Editing a minibinder against a bacterial retropepsin domain-containing protein

The target is a retropepsin domain-containing protein from bacteria: MTRPLVEVEIEGKKLNAVLDTGAWRSYIRAELAKEFPKVPVQPFEVKLGGETFGVREGRLLCGFIKDTEGRAYQIGNVVYPVSDLGEENGKRIDLLFGAVILEDWGTVIDESTIPPRVDYYRLRKGELTEL

The starting binder: MAEEIKEEIQAEAEEALREEAKADGFTDEEIEEMLELFRNFMSRYFRPEQYRNYTTEEVREDFSMIAKSGIRMAKERIELRREQQ

A model of the two together, with the target as the first chain:
């Protein structure tokens, strides 16, 4: 069973993101984090894929996420840097979106198809989405 | 301290947004929408109470980066709407 891979686009650069309902928080590969504004967070430790990572800061991710119909939606969310997120389907993972952010977007993953269809209904329905 | 820095830098960023959007040919109505989006963005992502133990320079640096992102996001929102019309 694989996690859905989706595209995130930031100033024309494409990133590979996984949607992971088994994770609570959302993460960015630390190499990429430097390009985004720092925001203060209370430090914590997290286990991802059997490895433990320490988190000391958040990063404000500002860009676009695509649904499986190819529609792009503007997003602004805090994500946490970790040194490595592994791979999915042979692609290095840049971003992992966990349950808190997925729920905020109103994410629906329809597994009746292969690959699953992904919709972000709150992003799609917003007229003046507060950034 | 961080409140004062926020007020100062935000005013500068709003002037920059207005000047850039005028140069790019956005209407006054679109510019006012961009400013509203930007203000909401800043109120959400820059909270002065989180910077109690930060130096003035650290606050200015972090806030400036957040503001640059806010300006870009506000302009991109209006550009997307234009493209969908």
């Amino acid at each position: 069973m694989t996690r859905p891979l989706v595209e995130v686009e930031i100033e024309g650069k494409k990133l590979n993101a996984v949607l992971d309902t088994g994770a609570w928080r959302s993460y960015i590969r630390a190499e990429l984090a430097k390009e985004f504004p720092k925001v203060p967070v209370q430090p914590f430790e997290v286990k991802l894929g059997g490895e433990t990572f320490g988190v000391r800061e958040g990063r404000l991710l500002c860009g676009f996420i695509k649904d499986t119909e190819g529609r792009a939606y503007q997003i602004g969310n805090v994500v946490y840097p970790v040194s490595d997120l592994g791979e999915e389907n042979g692609k290095r993972i840049d971003l992992l979106f966990g349950a808190v952010i997925l729920e905020d977007w109103g994410t629906v993953i329809d597994e009746s198809t292969i690959p699953p269809r992904v919709d972000y209904y709150r992003l799609r329905k917003g007229e003046l989405t507060e950034l | 301290m961080a409140e004062e820095i926020k007020e100062e830098i935000q005013a500068e960023a709003e002037e920059a947004l207005r000047e850039e959007a005028k140069a790019d040919g956005f209407t006054d109505e679109e510019i006012e929408e961009m400013l509203e989006l930007f203000r909401n963005f800043m109120s959400r992502y820059f909270r002065p109470e989180q910077y109690r133990n930060y130096t003035t320079e650290e606050v200015r640096e972090d806030f400036s980066m957040i503001a640059k992102s806010g300006i870009r996001m506000a302009k991109e929102r209006i550009e997307l709407r234009r493209e969908q019309q």

All structures and effects of edits described here are computed predictions, not measurements.

How do tryptophan in place of Phe41 and isoleucine in place of Tyr51 rate as edits to the starting binder, our first template? Very harmful, the prediction says. Position 41 still rests on the target's Leu60, Cys62 and Leu131, and position 51 on its Pro40, but binder Tyr45 and Arg72 lose hydrogen bonds to the backbone of target Gly76 and Cys62. The larger ring may disturb that fit.

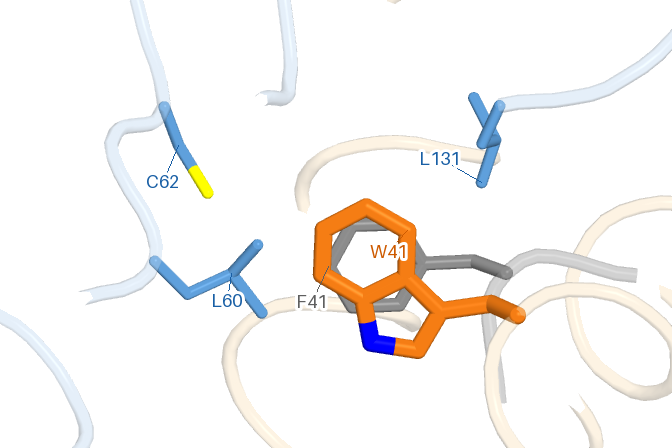
Tryptophan (orange) in place of Phe41 (gray), with target Leu60, Cys62 and Leu131 in blue. Dashes in these pictures mark polar contacts in a single prediction; the discussion ignores those that don't recur across predictions.

Were the binder to carry proline in place of Ala2 and aspartate in place of Met65, how would it fare? Likely better than the template, so both edits are kept. Position 2 has no steady target contact, and Asp65 lies against target Pro37 as methionine did. Binder Tyr54 loosens from target Pro40, and the contacts do not explain the gain.

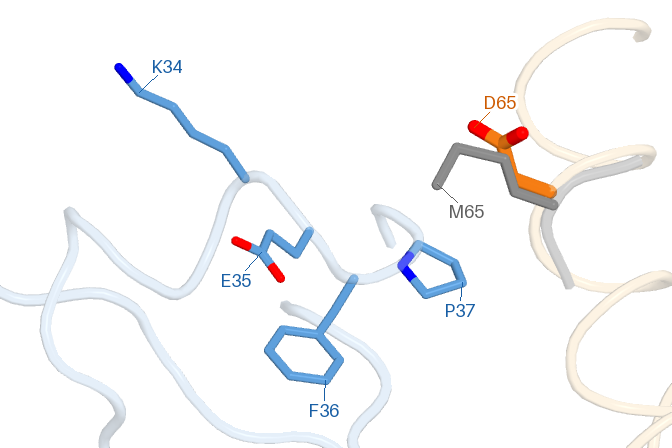
Aspartate in place of Met65, with target Lys34 through Pro37.

Which way does predicted binding move with threonine in place of Ile66 and asparagine in place of Arg77? Sharply downward. Asn77 keeps the hydrogen bond to target Gln74 but loses arginine's packing against that residue and target Leu128, perhaps for lack of reach. Position 66 only grazes the target either way.

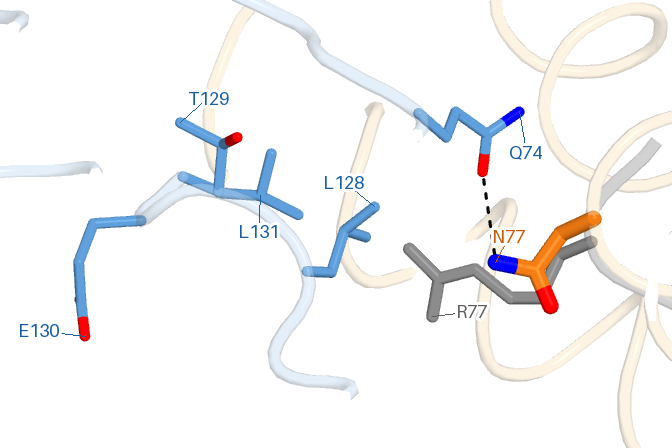
Asparagine in place of Arg77, with target Gln74 and Leu128 through Leu131.

Do leucine in place of Arg72 and phenylalanine in place of Leu80 help or hurt? They hurt predicted binding badly. Leu72 still touches target Glu11, but a hydrocarbon side chain can supply neither the salt bridge to it nor the hydrogen bond to the backbone of target Cys62. Phe80 stays on target Phe64 and adds target Ala72, apparently without making up the loss.

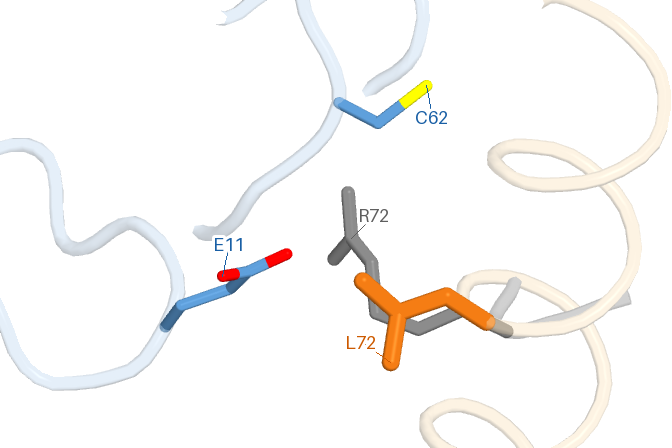
Leucine in place of Arg72, with target Glu11 and Cys62.

Is a variant with methionine in place of Leu37 and lysine in place of Gln50 an improvement? No, it is a large predicted regression. In the template, Leu37 meets target Leu131 and Gln50 meets target Pro40. The variant cannot be placed reliably on the target, so its contacts are unknown.

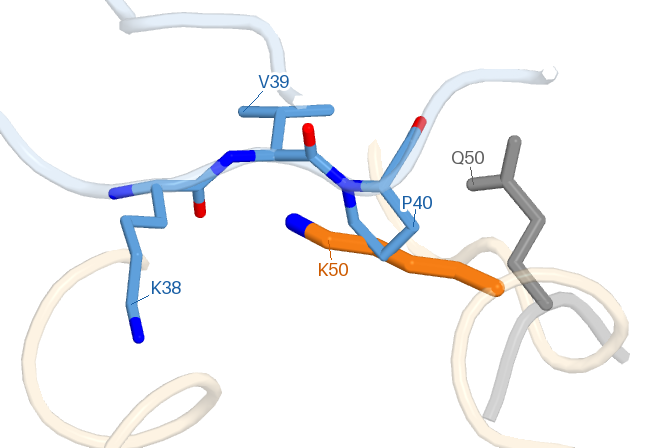
Lysine in place of Gln50, overlaid on the template's pose, with target Lys38, Val39 and Pro40.

Does binding go up, go down or stay flat with glutamine in place of Ile66 and aspartate in place of Arg77? Far down, by prediction, and no dependable complex emerges. An earlier round also did poorly with a polar residue at 66 and a shorter one at 77, though neither round separates the two effects.

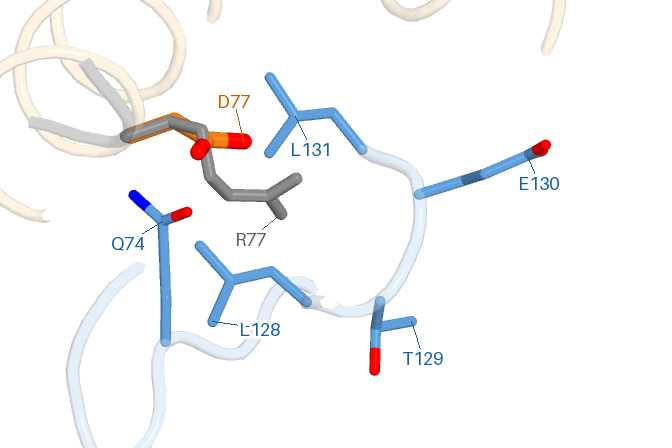
Aspartate in place of Arg77, overlaid on the template's pose, with target Gln74 and Leu128.

How should we rate methionine in place of Arg44 with threonine in place of Ile66? Very harmful, most likely. Arg44 forms a salt bridge with target Glu130 and hydrogen bonds to the backbone of target Glu130 and Leu131, at the chain's end. Methionine lacks the charge and donors for this, a plausible cost, although the variant's placement is uncertain.

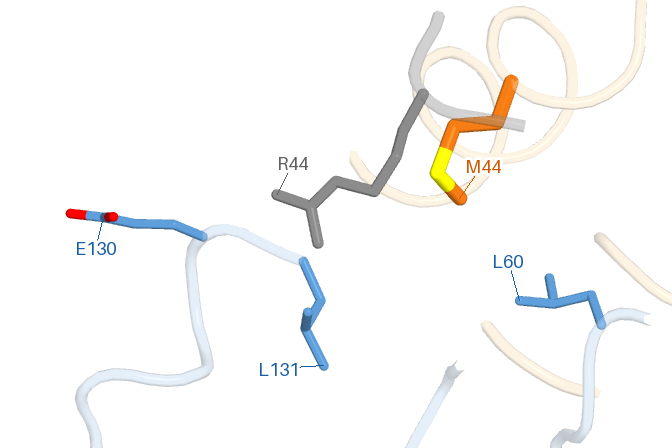
Methionine in place of Arg44, with target Leu60, Glu130 and Leu131.

How would the binder fare with tyrosine in place of both Asp65 and Glu76? Likely far worse than the template. These third-helix residues lie against target Pro37 and Phe64, respectively. Two bulky rings may crowd that face, but there is no trustworthy arrangement in which to check.

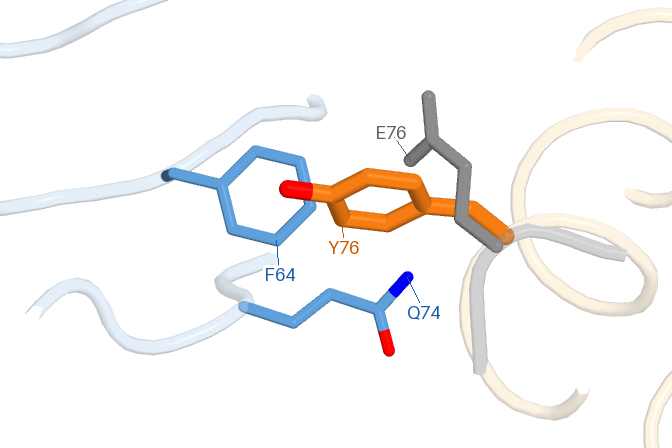
Tyrosine in place of Glu76, overlaid on the template's pose, with target Phe64 and Gln74.

Where do methionine in place of Arg44 and isoleucine in place of Ser69 take predicted binding? Steeply downward. Ile69 packs against target Pro37 and Cys62, which serine only brushed, while binder Phe41 loses that cysteine. Met44 gives up arginine's salt bridge and backbone bonds and just skims target Leu131. Both rounds with Met44 suggest that arginine matters here, without isolating it.

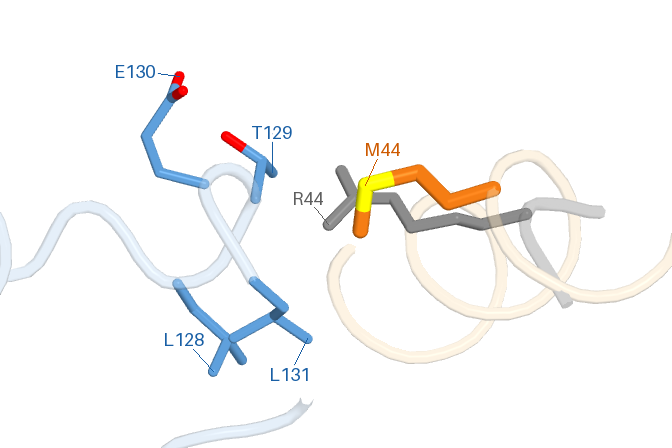
Methionine in place of Arg44, with target Leu128 through Leu131.

Does it help or hurt to put tyrosine in place of Leu37 and aspartate in place of Arg72? It is predicted to hurt greatly. Asp72 has no steady contact, and target Glu11, arginine's former partner, may repel it. Tyr37 leaves target Leu131 for a faint touch on target Gln74. The binder shifts, and its Arg77 loses the bond to target Gln74 and the packing on target Leu128.

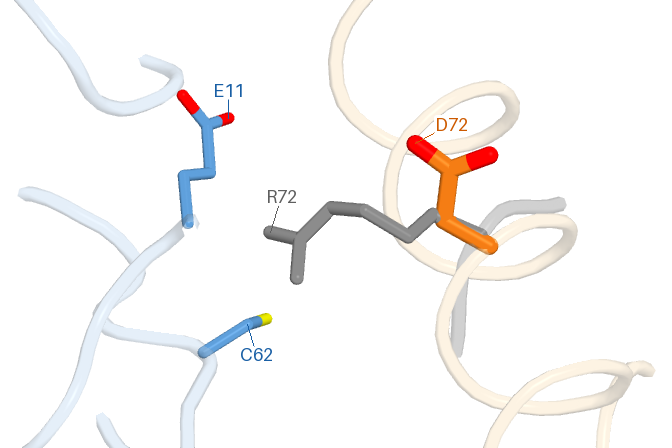
Aspartate in place of Arg72, with target Glu11 and Cys62.

Do phenylalanine in place of Leu37 and glutamate in place of Met73 improve the binder? No, computed binding falls a long way. Both positions lose target Leu131, although Glu73 keeps its backbone bond to target Gln74 and gains another hydrogen bond there. Binder Arg72 and Arg77 also lose hydrogen bonds. A charge probably suits the nonpolar patch around target Cys62 and Leu131 poorly.

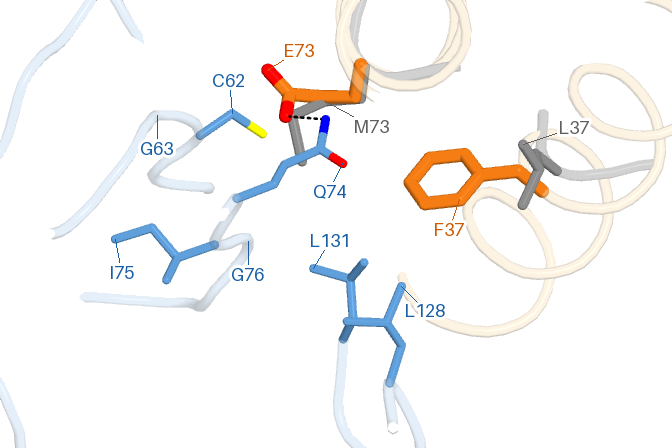
Glutamate in place of Met73 and phenylalanine in place of Leu37, with target Cys62, Gln74 and Leu131.

Up, down or flat: what follows from phenylalanine in place of Tyr54 and glutamate in place of Leu80? Predicted binding is far down, with no reliable placement. Tyr54 only grazes target Pro40, whereas Leu80 sits on target Phe64, so a charge beside that ring is a reasonable but unproven suspect.

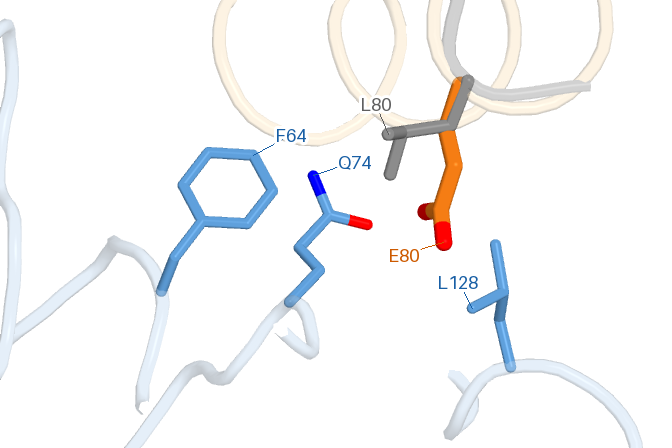
Glutamate in place of Leu80, overlaid on the template's pose, with target Phe64, Gln74 and Leu128.

What is the verdict on tryptophan in place of Tyr54 and serine in place of Asp62? Beneficial, most likely, and both enter the template. Trp54 spreads across the target's loop at Lys38, Val39 and Pro40, which tyrosine hardly reached. Ser62 bonds to the backbone of target Lys38, replacing aspartate's glancing contact, and binder Ile66 settles on target Leu60. The broader ring and the small hydrogen-bonding side chain may both contribute, outweighing lost packing on target Val78 and Leu128.

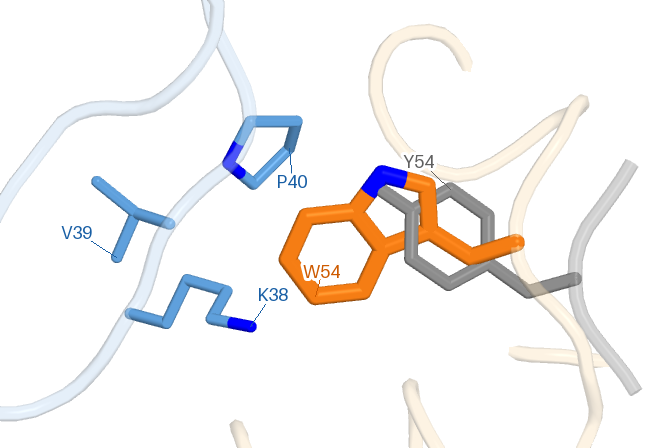
Tryptophan in place of Tyr54, with target Lys38, Val39 and Pro40.

Were tyrosine put in place of both Ser69 and Arg72, how would the binder compare? Likely far worse than the new template. Tyr69 gains packing on target Pro37 and Cys62 and a bond to the backbone of target Glu35. Tyr72 touches target Glu11 but loses the salt bridge and the bond to target Cys62, which again hints that contact alone cannot replace arginine's chemistry.

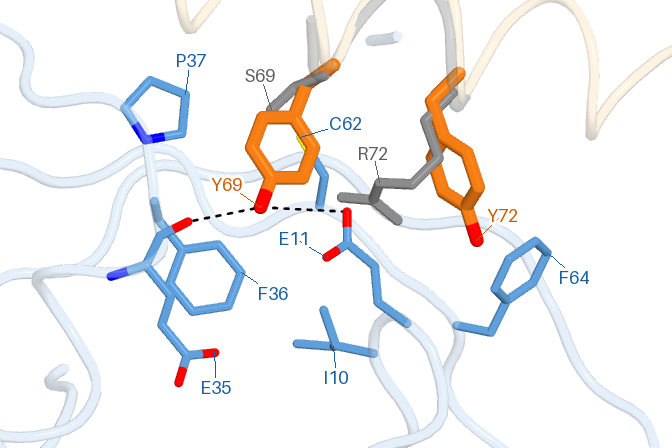
Tyrosine in place of Ser69 and Arg72, with target Glu11, Glu35, Pro37 and Cys62.

In which direction does binding move with valine in place of Tyr45 and asparagine in place of Glu76? Far downward, in the prediction. Tyr45 rests on target Leu60 and bonds to the backbone of target Gly76; the short valine does neither, touching target Leu131 instead. Binder Arg72 also loses its bond to target Cys62. Asn76 keeps target Phe64, so suspicion falls mainly on position 45.

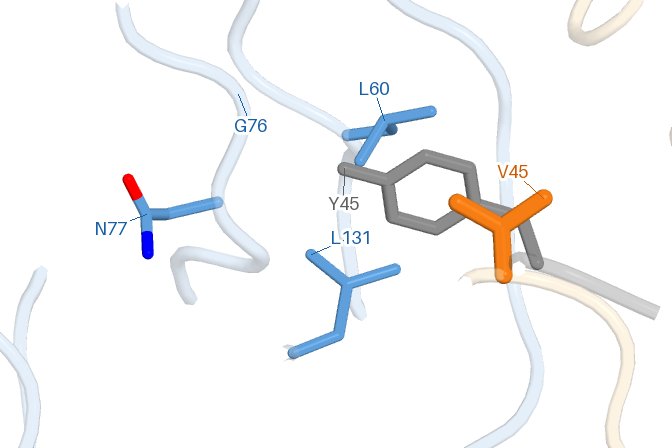
Valine in place of Tyr45, with target Leu60, Gly76 and Leu131.

Is the binder helped or hurt by phenylalanine in place of Tyr45 and leucine in place of Met73? Hurt, as modelled, though less severely than in the previous round. Phe45 packs against target Leu60 and Val78 but has no hydroxyl for target Gly76. Leu73 holds target Gln74 yet loses target Cys62, and binder Arg72 loses its bond there too. Keeping a ring at 45 may soften the damage.

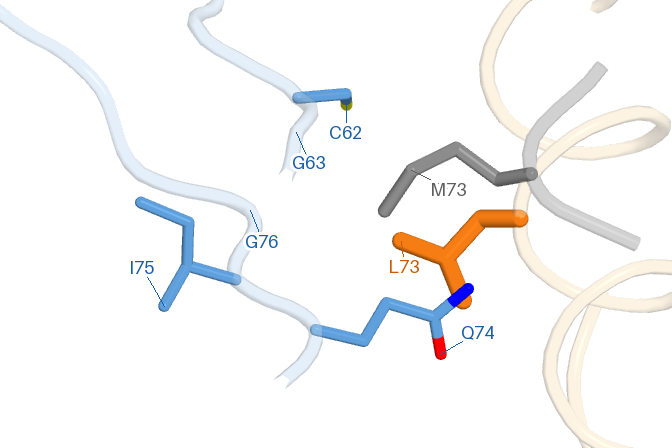
Leucine in place of Met73, with target Cys62, Gln74 and Gly76.

Are leucine in place of Gln50 and valine in place of Ser62 a step forward? No, they are a large predicted step back. Leu50 preserves the contact with target Pro40, but valine has no hydroxyl, and the bond to the backbone of target Lys38 disappears. Binder Trp54 also slips off target Val39, suggesting a looser fit along this loop.

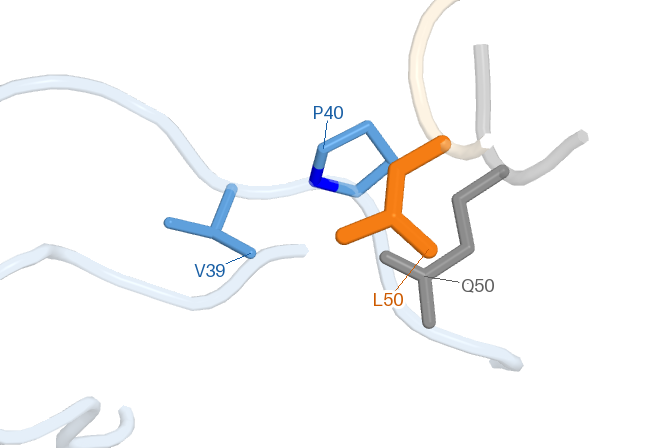
Leucine in place of Gln50, with target Val39 and Pro40.

Is expected binding up, down or flat with arginine in place of Ser62 and threonine in place of Ser69? Down, by a lot. Arg62 trades serine's backbone bond for packing on target Lys38, bringing two positive charges close. Thr69 gains packing on target Cys62, but binder Trp54 loses target Lys38 and Val39, and binder Ile66 loses target Pro37. Repulsion and crowding are both plausible causes.

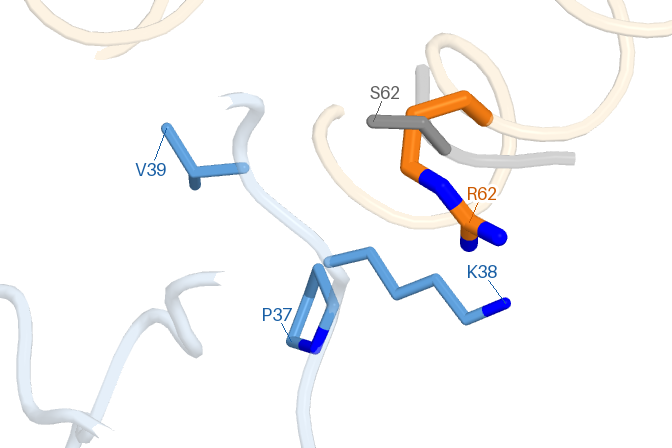
Arginine in place of Ser62, with target Pro37, Lys38 and Val39.

How do arginine in place of Glu36 and valine in place of Phe46 rate? Beneficial, the prediction says, and both are kept. Glu36 had no steady target contact, whereas Arg36 donates a hydrogen bond to the backbone of target Thr129, and its charge may suit the target's acidic tail. Binder Leu80 regains packing on target Phe64, while Arg44 loses its packing on target Leu131. Position 46 makes no steady contact before or after, but an indirect contribution remains possible.

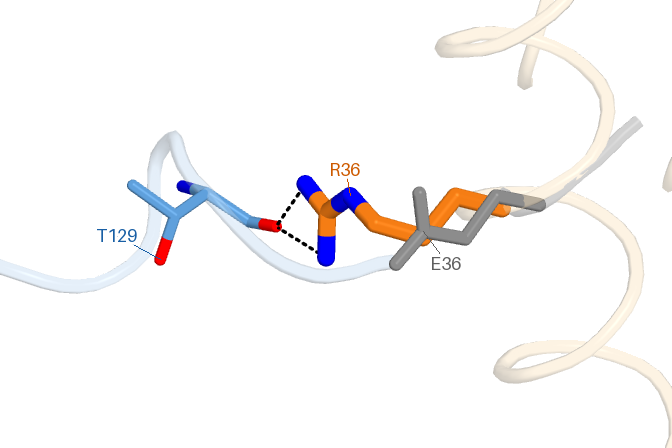
Arginine in place of Glu36, with target Thr129.

This last template is the best design overall, carrying Pro2, Arg36, Val46, Trp54, Ser62 and Asp65. It is predicted to bind far better than the starting binder, with a confidently modelled interface.

Its sequence: MPEEIKEEIQAEAEEALREEAKADGFTDEEIEEMLRLFRNFMSRYVRPEQYRNWTTEEVRESFSDIAKSGIRMAKERIELRREQQ

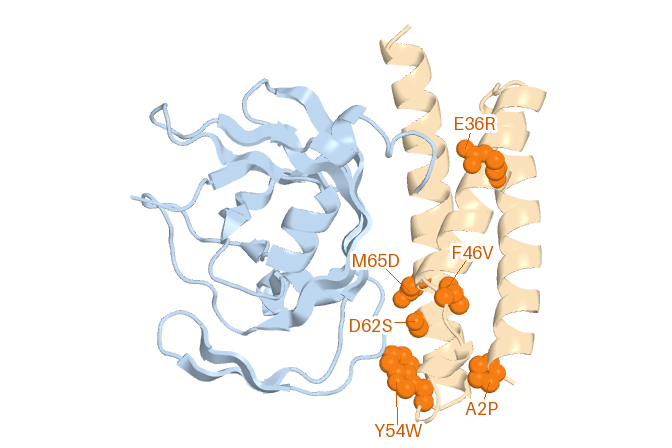
The final complex, with the target pale blue, the binder pale orange and side chains changed from the start as orange spheres.

What does this target want from a binder? Since every round pairs two edits, lessons about single positions are inferences. At the center, the predictions favor nonpolar side chains that fit the target's Leu60, Cys62 and Leu131, supplied by binder Leu37, Phe41, Ile66 and Met73, with Leu80 on target Phe64. Binder Tyr45 offers both a ring and a hydroxyl for the backbone of target Gly76. Along the target's loop from Lys38 to Pro40, they favor a broad ring at binder position 54 together with a small hydrogen-bonding residue at 62.

Around these contacts they favor long, positive hydrogen-bond donors: binder Arg72 for target Glu11 and the Cys62 backbone, Arg77 for target Gln74 and the tail from Leu128 onward, and Arg36 and Arg44 for the backbone of that same tail. They disfavor replacing the arginines at 44, 72 and 77, putting acids at 73 or 80, putting rings at 37, making 66 polar, or placing valine or arginine at 62. Above all, the predictions favor keeping the salt bridge to target Glu11 and the hydrogen bonds to the target's backbone over trading them for extra packing.